# Designing a nanobody against a pentatricopeptide repeat protein

Our target was a pentatricopeptide repeat-containing protein from asterids, possibly a single domain of it: MVRNGFLPDVKNCNRILRLLRDRDLVGKAREVYEMMGPFGIKPTIVTYNTMLDSFCKEGNVQQALDLLLEMQRRGCHPNDVTFNVLINGLSKKGDFEEAKELIGIW

Our starting nanobody, numbered sequentially along its chain, was: QVQLQESGGGLVQAGGSLRLSCAASAATFSSPLMGWYRQAPGKERAAAAAANTDGFTAAADSVKGRFTISRDNAKNTVYLQMNSLKPEDTAVYYCAAQAGRFSFDYYWGQGTQVTVSS

Structure prediction before any mutation:
């Protein structure tokens, strides 16, 4: 199904992703993110941090870790916001051992 | 390695229709994102349409409303229904499949020629 999404640039994508995160619509946020690449819209640190936050809030640790690896492979280095989002999300889900390991790397 | 096999290209009059299909060689491979790209002579290859495993699709503005992508996950096959074809749609059409979730790596087909005559 073709969706009439507004994806003209990364700034608008990031605004849509934040809106979807805030409404707990992680599935739709993932769909927007997935289409950015094919249509030539390059993610930024804001893009990644917003998606990581969405995955962590849903408790999907594996998708968050997969995305963290991909952002580093693309040359987008994690910042303090990245680690805070991951640590907070892991801690709220009870994954304290993983959160402690992430703090140690930080 | 996954191989992609395109079919359905050809010569068609302006206003006509074609349906492209692309099947992945490994039955157990399930790509997170499959799509169709096209490259006209002298131009860069660009995405025409893409579909994920959940039925979400997107299309380039230049083909919106005329091209419809669909996907059969059980057959690991993606289709492109091209309606109201224009001479500007003349290009080699490539099937592409993302190698893994969030990956930059894609498997590519060899391409199928679509030629739209006036």
């Amino acid at each position: 199904m073709v969706r009439n999404g507004f994806l003209p640039d990364v700034k608008n994508c990031n605004r849509i992703l934040r809106l979807l995160r805030d409404r707990d619509l992680v599935g739709k946020a993932r769909e927007v993110y997935e289409m950015m690449g094919p249509f030539g819209i390059k993610p930024t640190i804001v893009t990644y941090n917003t998606m990581l936050d969405s995955f962590c809030k849903e408790g999907n640790v594996q998708q968050a870790l997969d995305l963290l690896l991909e952002m580093q492979r693309r040359g987008c280095h994690p910042n303090d916001v990245t680690f805070n989002v991951l640590i907070n999300g892991l801690s709220k889900k009870g994954d304290f051992e993983e959160a402690k390991e992430l703090i140690g790397i930080w | 390695q996954v191989q992609l096999q395109e079919s359905g290209g050809g010569l068609v009059q302006a206003g006509g229709s074609l349906r492209l299909s692309c099947a992945a060689s490994a039955a157990t491979f399930s790509s997170p994102l499959m799509g169709w790209y096209r490259q006209a002579p002298g131009k860069e290859r660009a995405a025409a349409a893409a579909a994920n495993t959940d039925g979400f699709t997107a299309a380039a503005d230049s083909v919106k409303g005329r091209f419809t992508i669909s996907r059969d996950n059980a057959k690991n096959t993606v289709y492109l229904q091209m309606n109201s074809l224009k001479p500007e749609d003349t290009a080699v059409y490539y099937c592409a499949a993302q190698a893994g979730r969030f990956s930059f790596d894609y498997y590519w087909g060899q391409g199928t020629q679509v030629t739209v005559s006036s």

Every structure and outcome here came from computer prediction, and none from a laboratory measurement.

## 1. Position 103

We began with alanine in place of Ser103 in the binder's CDR3, and this candidate was predicted to bind less avidly than the baseline, our starting design. The serine had only grazed target Glu70, yet without its hydroxyl no reliable complex emerged. So faint a contact did not explain the loss.

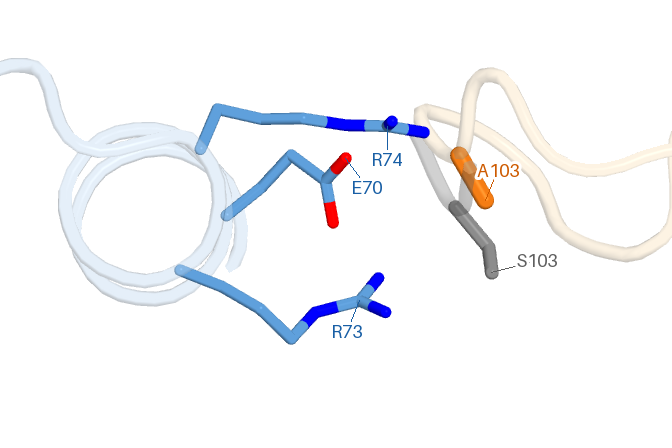
Alanine in place of Ser103 near target Glu70, Arg73 and Arg74, with the old side chain gray, the new one orange and target residues blue. Each close-up shows one of several predicted models, with close polar atoms joined by dashes; the text counts only contacts that most of the models share.

## 2. Position 50

With phenylalanine in place of Ala50 in CDR2, the modelled association improved, and this became the baseline. Both side chains lay against target Met35 and Pro38. The ring presumably covered that nonpolar patch more fully than a methyl group could.

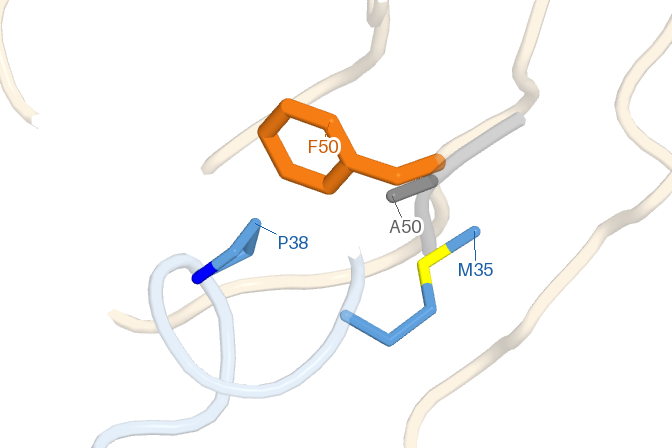
Phenylalanine in place of Ala50, beside target Met35 and Pro38.

## 3. Position 56

With aspartate in place of Phe56 in CDR2, predicted binding came out weaker, and we kept the baseline. The ring had rested on target Glu31 and Met35. Aspartate formed a salt bridge to target Arg3, but brought its negative charge close to Glu31, and both it and the binder's Phe50 were now out of touch with Met35. The new ion pair apparently could not pay for the repulsion and lost packing.

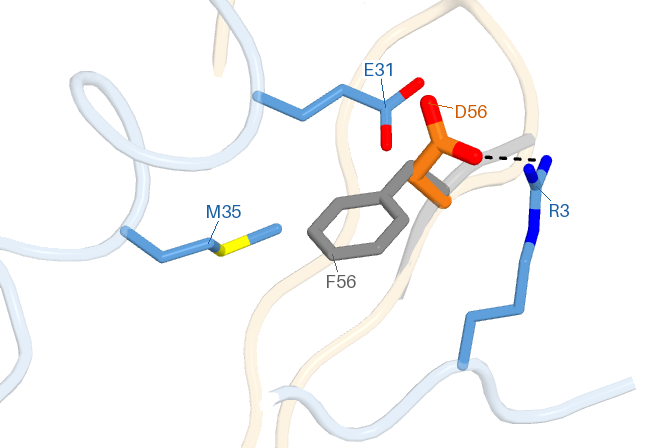
Aspartate in place of Phe56, with target Arg3, Glu31 and Met35.

## 4. Positions 58 and 101

The binder with lysine in place of Ala58 in CDR2 and asparagine in place of Arg101 in CDR3 was expected to bind more avidly, and both substitutions were carried forward.

Lysine kept alanine's contacts with target Met35 and Phe39 and reached Leu7 too. Arginine had leaned on target Gln63, uncomfortably near the positive Arg30, whereas neutral asparagine hydrogen-bonded to both Arg30 and Asp66. The binder's Phe102 also settled against Arg30. Longer reach and relief of repulsion were both plausible causes, and we could not separate them.

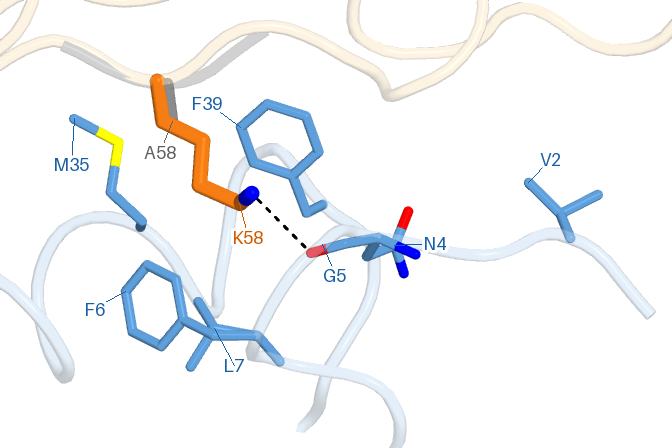
Lysine in place of Ala58, with target residues including Leu7, Met35 and Phe39.

## 5. Positions 57 and 101

With arginine in place of Thr57 in CDR2 and histidine in place of Asn101, the computed association deteriorated, so the baseline stood. Arginine, like threonine, merely brushed target Met35. Histidine found no lasting partner, giving up the hydrogen bonds to target Arg30 and Asp66. The binder's Phe102 left target Gln63, although its Phe104 gained target Met36. The missing bonds may have mattered, but either substitution could have been responsible.

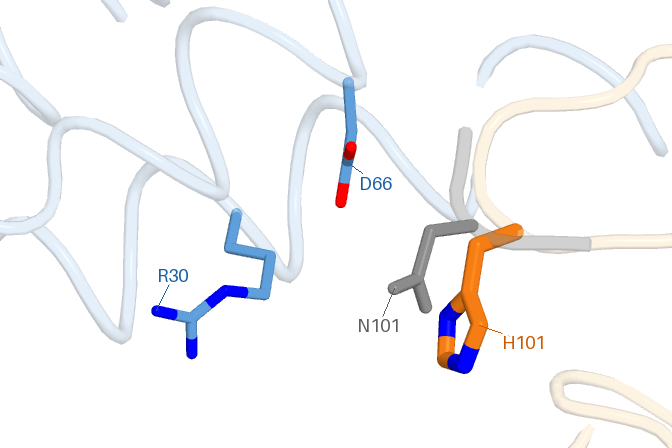
Histidine in place of Asn101, near target Arg30 and Asp66.

## 6. Positions 58 and 101

With leucine in place of Lys58 and proline in place of Asn101, predicted binding came out about equal, and we retained the baseline. Leucine held target Met35 and Phe39 but not Leu7, and proline made no stable contact.

Elsewhere, the binder's Leu33 gained target Glu34 and its Phe50 gained target Phe39, while its Asp54 drew near the like-charged target Glu31. Perhaps the extra packing offset the losses. Evidently, asparagine's hydrogen bonds were not indispensable in every setting.

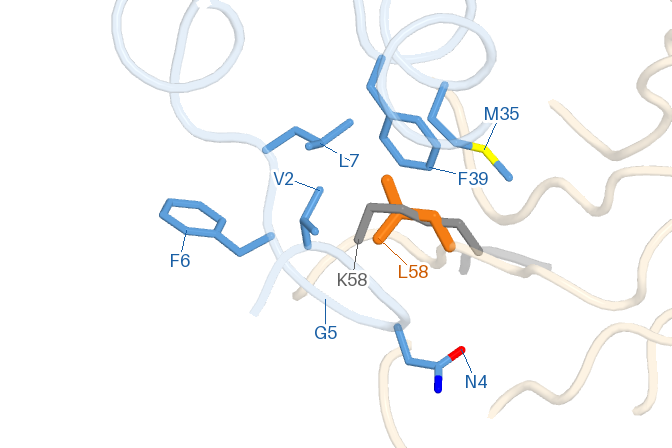
Leucine in place of Lys58, with target residues including Leu7, Met35 and Phe39.

## 7. Position 32

The binder with histidine in place of Pro32 in CDR1 was predicted to bind more avidly, and it became the baseline. Proline had had no consistent partner. Histidine lay against target Arg30 and hydrogen-bonded to both it and Glu34. Its ring can donate and accept hydrogen bonds, which probably suited these oppositely charged neighbors on one helix.

The rest of the binder adjusted too. Asn101 gained a hydrogen bond to target Gln63, Phe104 traded a backbone bond to target Glu70 for packing on Tyr33 and Met36, and Leu33 slipped off target Met35 and Pro38.

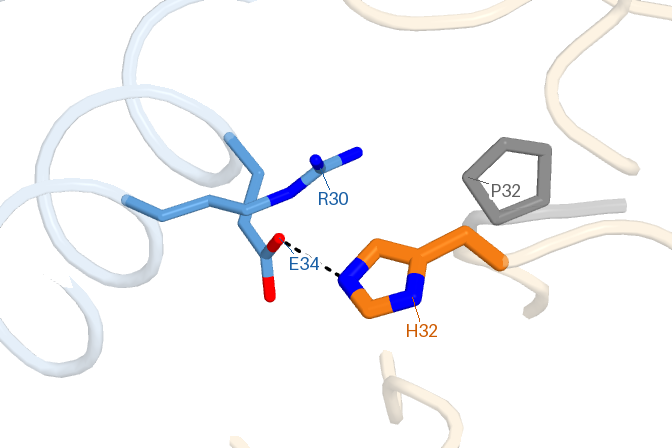
Histidine in place of Pro32, beside target Arg30 and Glu34.

## 8. Positions 50 and 102

With tyrosine in place of Phe50 and arginine in place of Phe102 in CDR3, the modelled association deteriorated sharply, and we discarded both. No trustworthy arrangement of the complex was found, so only the old contacts could guide us.

Phe102 had nestled among target Arg30, Tyr33, Phe55, Gln63, Asp66, Leu67 and Glu70, with a backbone hydrogen bond to Tyr33. Burying a charge against the aromatic and aliphatic residues there would likely be costly. But tyrosine also brought a hydroxyl toward nonpolar target Met35 and Pro38, so the blame remained unassigned.

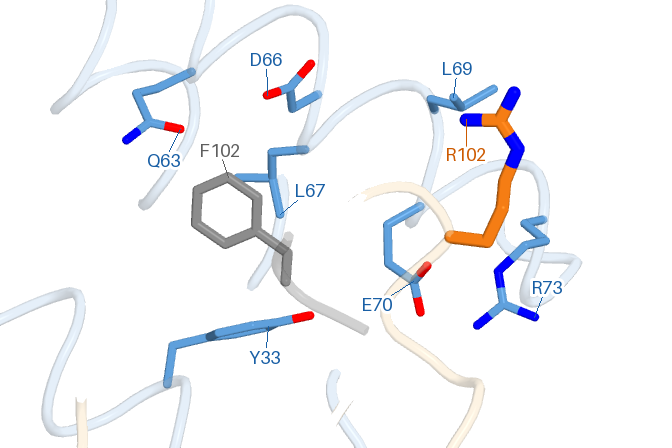
Arginine in place of Phe102, laid onto the earlier design's pose, with target residues including Tyr33, Asp66, Leu67 and Glu70.

## 9. Positions 50 and 106

With leucine in place of Phe50 and phenylalanine in place of Tyr106 in CDR3, predicted binding came out stronger, and the pair entered the baseline. Leucine preserved the contacts with target Met35 and Pro38. Phe106 sat against Pro38, which tyrosine had only skimmed, and the binder's Phe104 exchanged target Met36 for Glu34 and Pro38. Together, the substitutions may have let nonpolar side chains close more snugly around that proline.

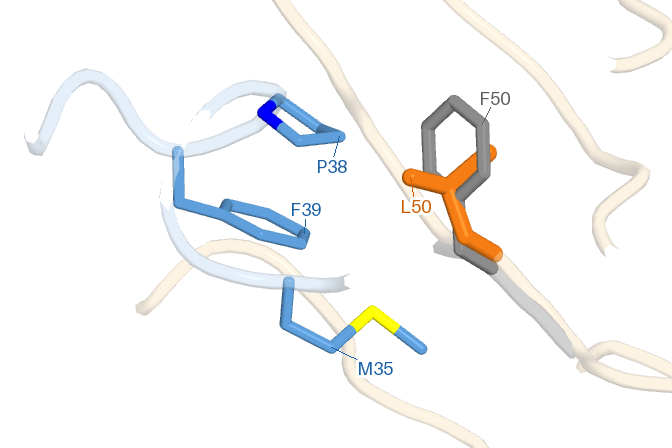
Leucine in place of Phe50, with target Met35, Pro38 and Phe39.

## 10. Positions 104 and 105

The binder with tyrosine in place of Phe104 and threonine in place of Asp105, both in CDR3, was expected to bind about as avidly as the baseline, which we kept. Tyrosine retained the ring's contacts with target Tyr33, Glu34, Gly37, Pro38 and Pro43, reached Arg74 and hydrogen-bonded to the backbone of Tyr33. Threonine forfeited aspartate's salt bridges to target Arg73 and Arg74. A gain may have cancelled a loss, or neither may have mattered much.

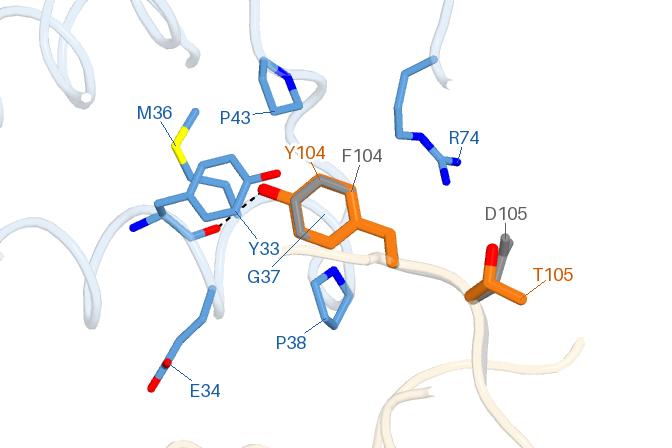
Tyrosine in place of Phe104 and threonine in place of Asp105, with target residues including Tyr33, Pro38 and Arg74.

## 11. Position 58

With leucine in place of Lys58, this time alone, the computed association deteriorated, and lysine stayed. Leucine kept target Met35 and Phe39 and added Pro38. However, the binder's framework residue Ala47 lost Pro38 and Phe39, and its Leu50 lost Met35. The branched side chain may have disturbed its neighbors here, a cost not evident in candidate 6, where the surrounding residues differed.

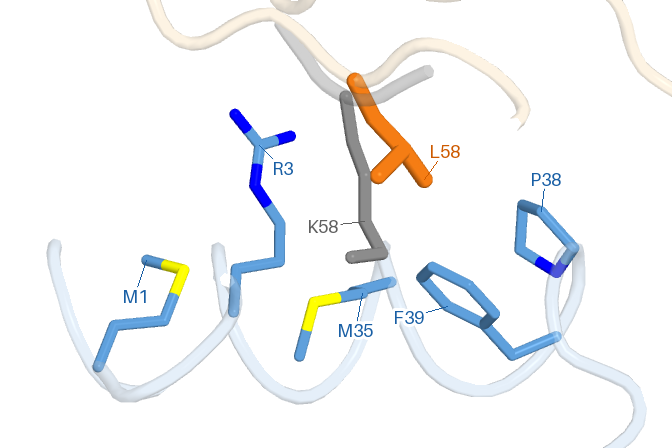
Leucine in place of Lys58, with target residues including Met35, Pro38 and Phe39.

## 12. Positions 32 and 101

With lysine in place of His32 and threonine in place of Asn101, predicted binding came out weaker, leaving the baseline unchanged. Lysine hardly met target Arg30 or Glu34, so histidine's packing and its hydrogen bond to Glu34 disappeared. Threonine still touched target Asp66, but without asparagine's bonds to Arg30, Gln63 and Asp66. Thinning both polar sites at once probably accounted for the decline.

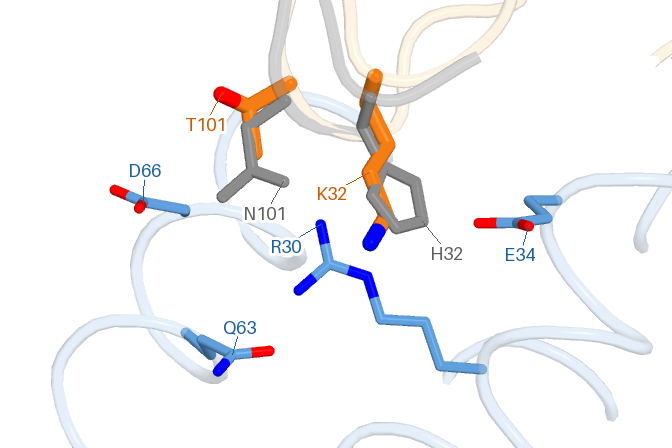
Lysine in place of His32 and threonine in place of Asn101, with target Arg30, Glu34, Gln63 and Asp66.

## 13. Position 33

The binder with isoleucine in place of Leu33 in CDR1 was predicted to bind about as avidly, and we stayed with leucine. Leucine had contacted target Glu34 and Met35, while isoleucine kept only Glu34. The binder's Leu50 picked up target Phe39 as its Asn52 lost packing against Glu34. This looked like an even trade between similar side chains.

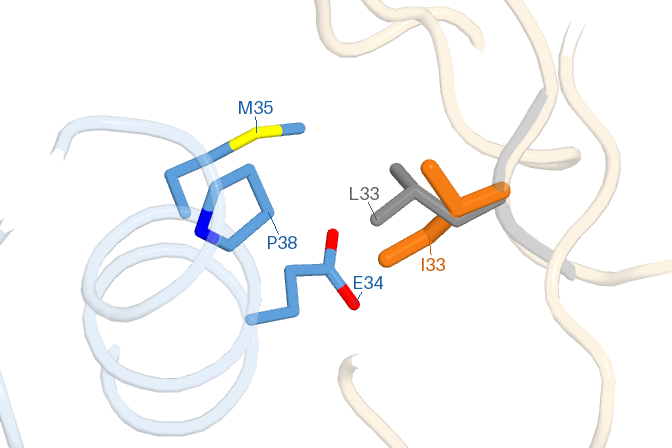
Isoleucine in place of Leu33, with target Glu34, Met35 and Pro38.

## 14. Positions 33 and 106

With methionine in place of Leu33 and tyrosine in place of Phe106, the modelled association deteriorated, and neither was kept. Both preserved the old contacts, methionine with target Glu34 and Met35, tyrosine with target Pro38. The visible damage lay nearby, where the binder's His32 lost its hydrogen bond to Glu34 and its Asn52 stopped packing there. A looser hold on that glutamate was a plausible explanation.

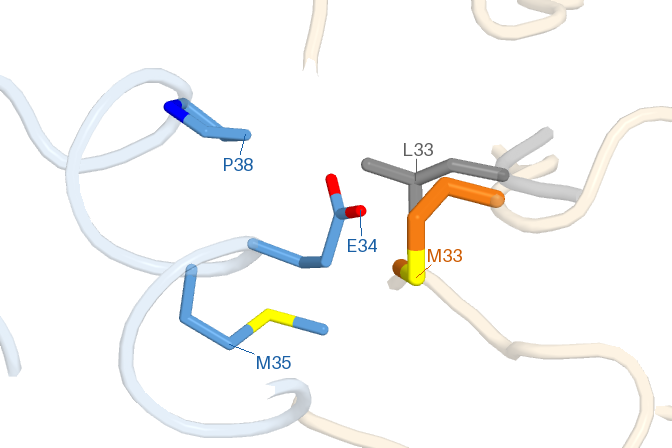
Methionine in place of Leu33, with target Glu34, Met35 and Pro38.

## 15. Positions 101 and 104

With tyrosines in place of both Asn101 and Phe104, predicted binding came out weaker, so the baseline remained. Tyr104 again added target Arg74 and the bond to the backbone of target Tyr33. Tyr101 hydrogen-bonded to target Arg30 and lay against it and Gln63, but lost the bonds to Gln63 and Asp66. Since Tyr104 had been tolerated in candidate 10, suspicion fell on the bulky ring at 101, though neither was tested alone.

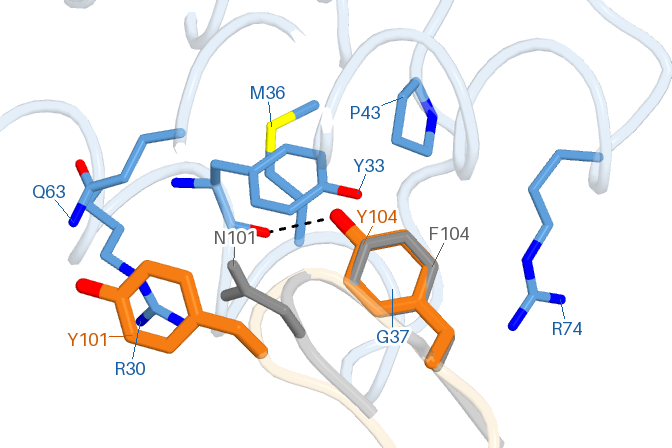
Tyrosines in place of Asn101 and Phe104, with target residues including Arg30, Tyr33, Gln63 and Arg74.

## 16. Positions 32 and 104

The binder with arginine in place of His32 and proline in place of Phe104 was expected to bind far less avidly, and we set it aside. Arginine formed a salt bridge with target Glu34 but put positive charge beside Arg30. Proline abandoned the ring's whole site, from target Tyr33 to Pro43, touching only Arg74.

Among the binder's other residues, Phe102 switched its backbone bond from target Tyr33 to Arg74, Asp105 lost its salt bridge to Arg74, and Asn52 lost packing on Glu34. Repulsion and a reshaped CDR3 may both have contributed.

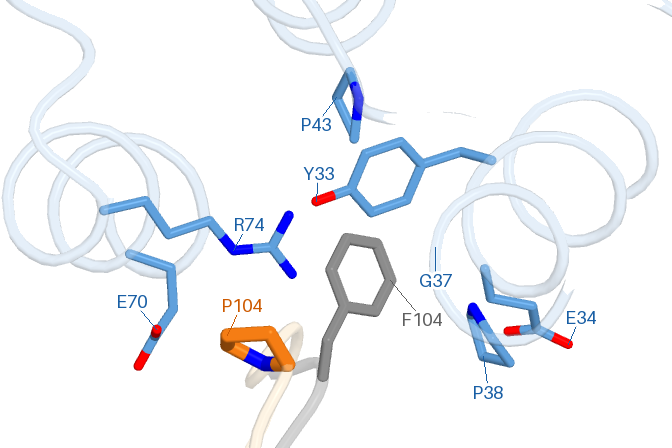
Proline in place of Phe104, with target residues including Tyr33, Pro38, Pro43 and Arg74.

## 17. Positions 101 and 103

With valine in place of Asn101 and tryptophan in place of Ser103, the computed association deteriorated severely, and both were dropped. No dependable complex emerged. Valine's side chain could not supply asparagine's hydrogen bonds to target Arg30, Gln63 and Asp66. Serine had only brushed target Glu70 and Arg73, but since even alanine had been unfavorable there, it may have helped shape the loop.

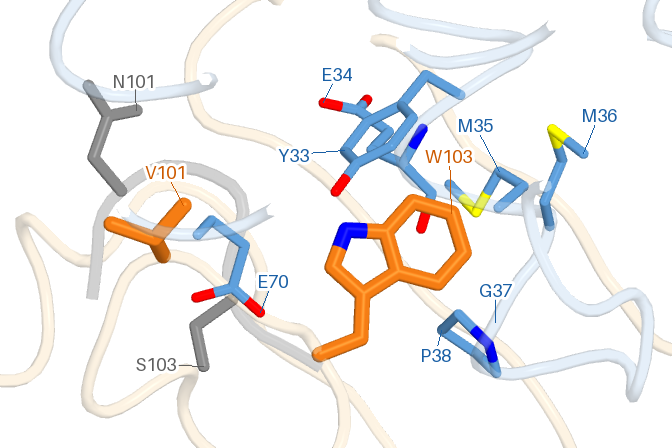
Valine in place of Asn101 and tryptophan in place of Ser103, laid onto the earlier design's pose, with target residues including Tyr33, Glu34 and Glu70.

## 18. Position 58

With methionine in place of Lys58, predicted binding came out about equal, and we kept lysine. Methionine retained target Met35 and Phe39 and extended to Val2 and Leu7, while the binder's framework Lys64 gained a hydrogen bond to the backbone of target Asn4. Set beside leucine's result, this suggested that a long, unbranched chain mattered more than charge.

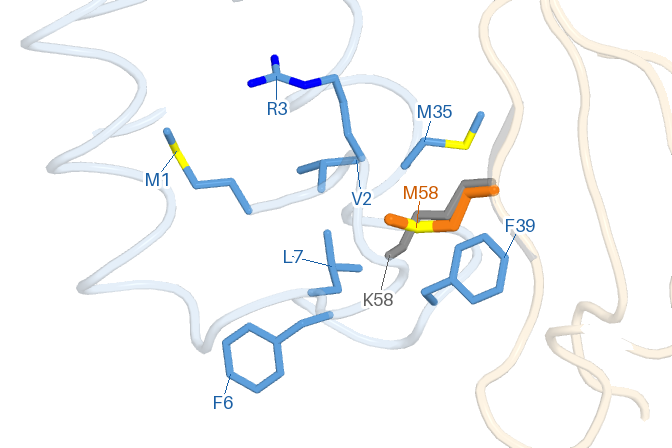
Methionine in place of Lys58, with target residues including Val2, Leu7, Met35 and Phe39.

## What this target wants

The best design overall was candidate 9, carrying His32, Leu50, Lys58, Asn101 and Phe106. It was predicted to bind far better than the start, with a confidently modelled interface.

Its sequence was: QVQLQESGGGLVQAGGSLRLSCAASAATFSSHLMGWYRQAPGKERAAAALANTDGFTKAADSVKGRFTISRDNAKNTVYLQMNSLKPEDTAVYYCAAQAGNFSFDFYWGQGTQVTVSS

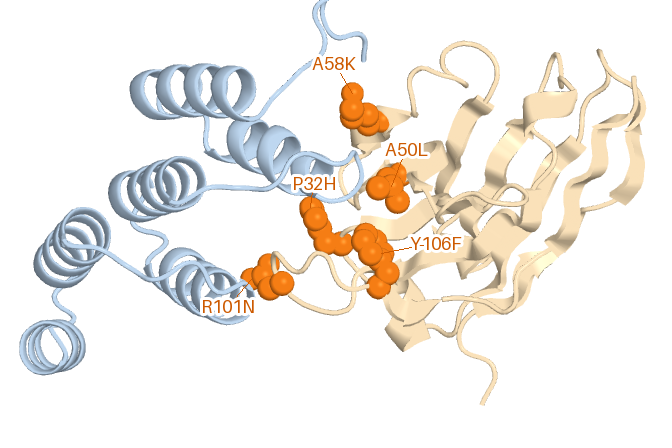
The final complex, with the target pale blue, the binder pale orange and side chains differing from the start as orange spheres.

The predictions favored aromatic rings in the binder's CDR3: Phe102 among target Tyr33, Phe55 and Leu67, and phenylalanine or perhaps tyrosine at 104, spanning target Tyr33 to Pro43. They also favored nonpolar cover for target Met35, Pro38 and Phe39, supplied by the binder's Leu33, Ala47, Leu50, Phe56 and Phe106, with unbranched lysine or methionine at 58.

Around target Arg30, Glu34, Gln63 and Asp66, they favored compact hydrogen-bonding side chains, namely the binder's His32, Asn52 and Asn101, although one candidate managed with proline at 101. The binder's Asp105 paired with target Arg73 and Arg74, but was not shown to be essential.

The predictions argued against placing positive charge beside target Arg30 or negative charge beside target Glu31, and against replacing the binder's Ser103. Removing the ring at 102 or 104 also looked hazardous, though each was tested only alongside another substitution.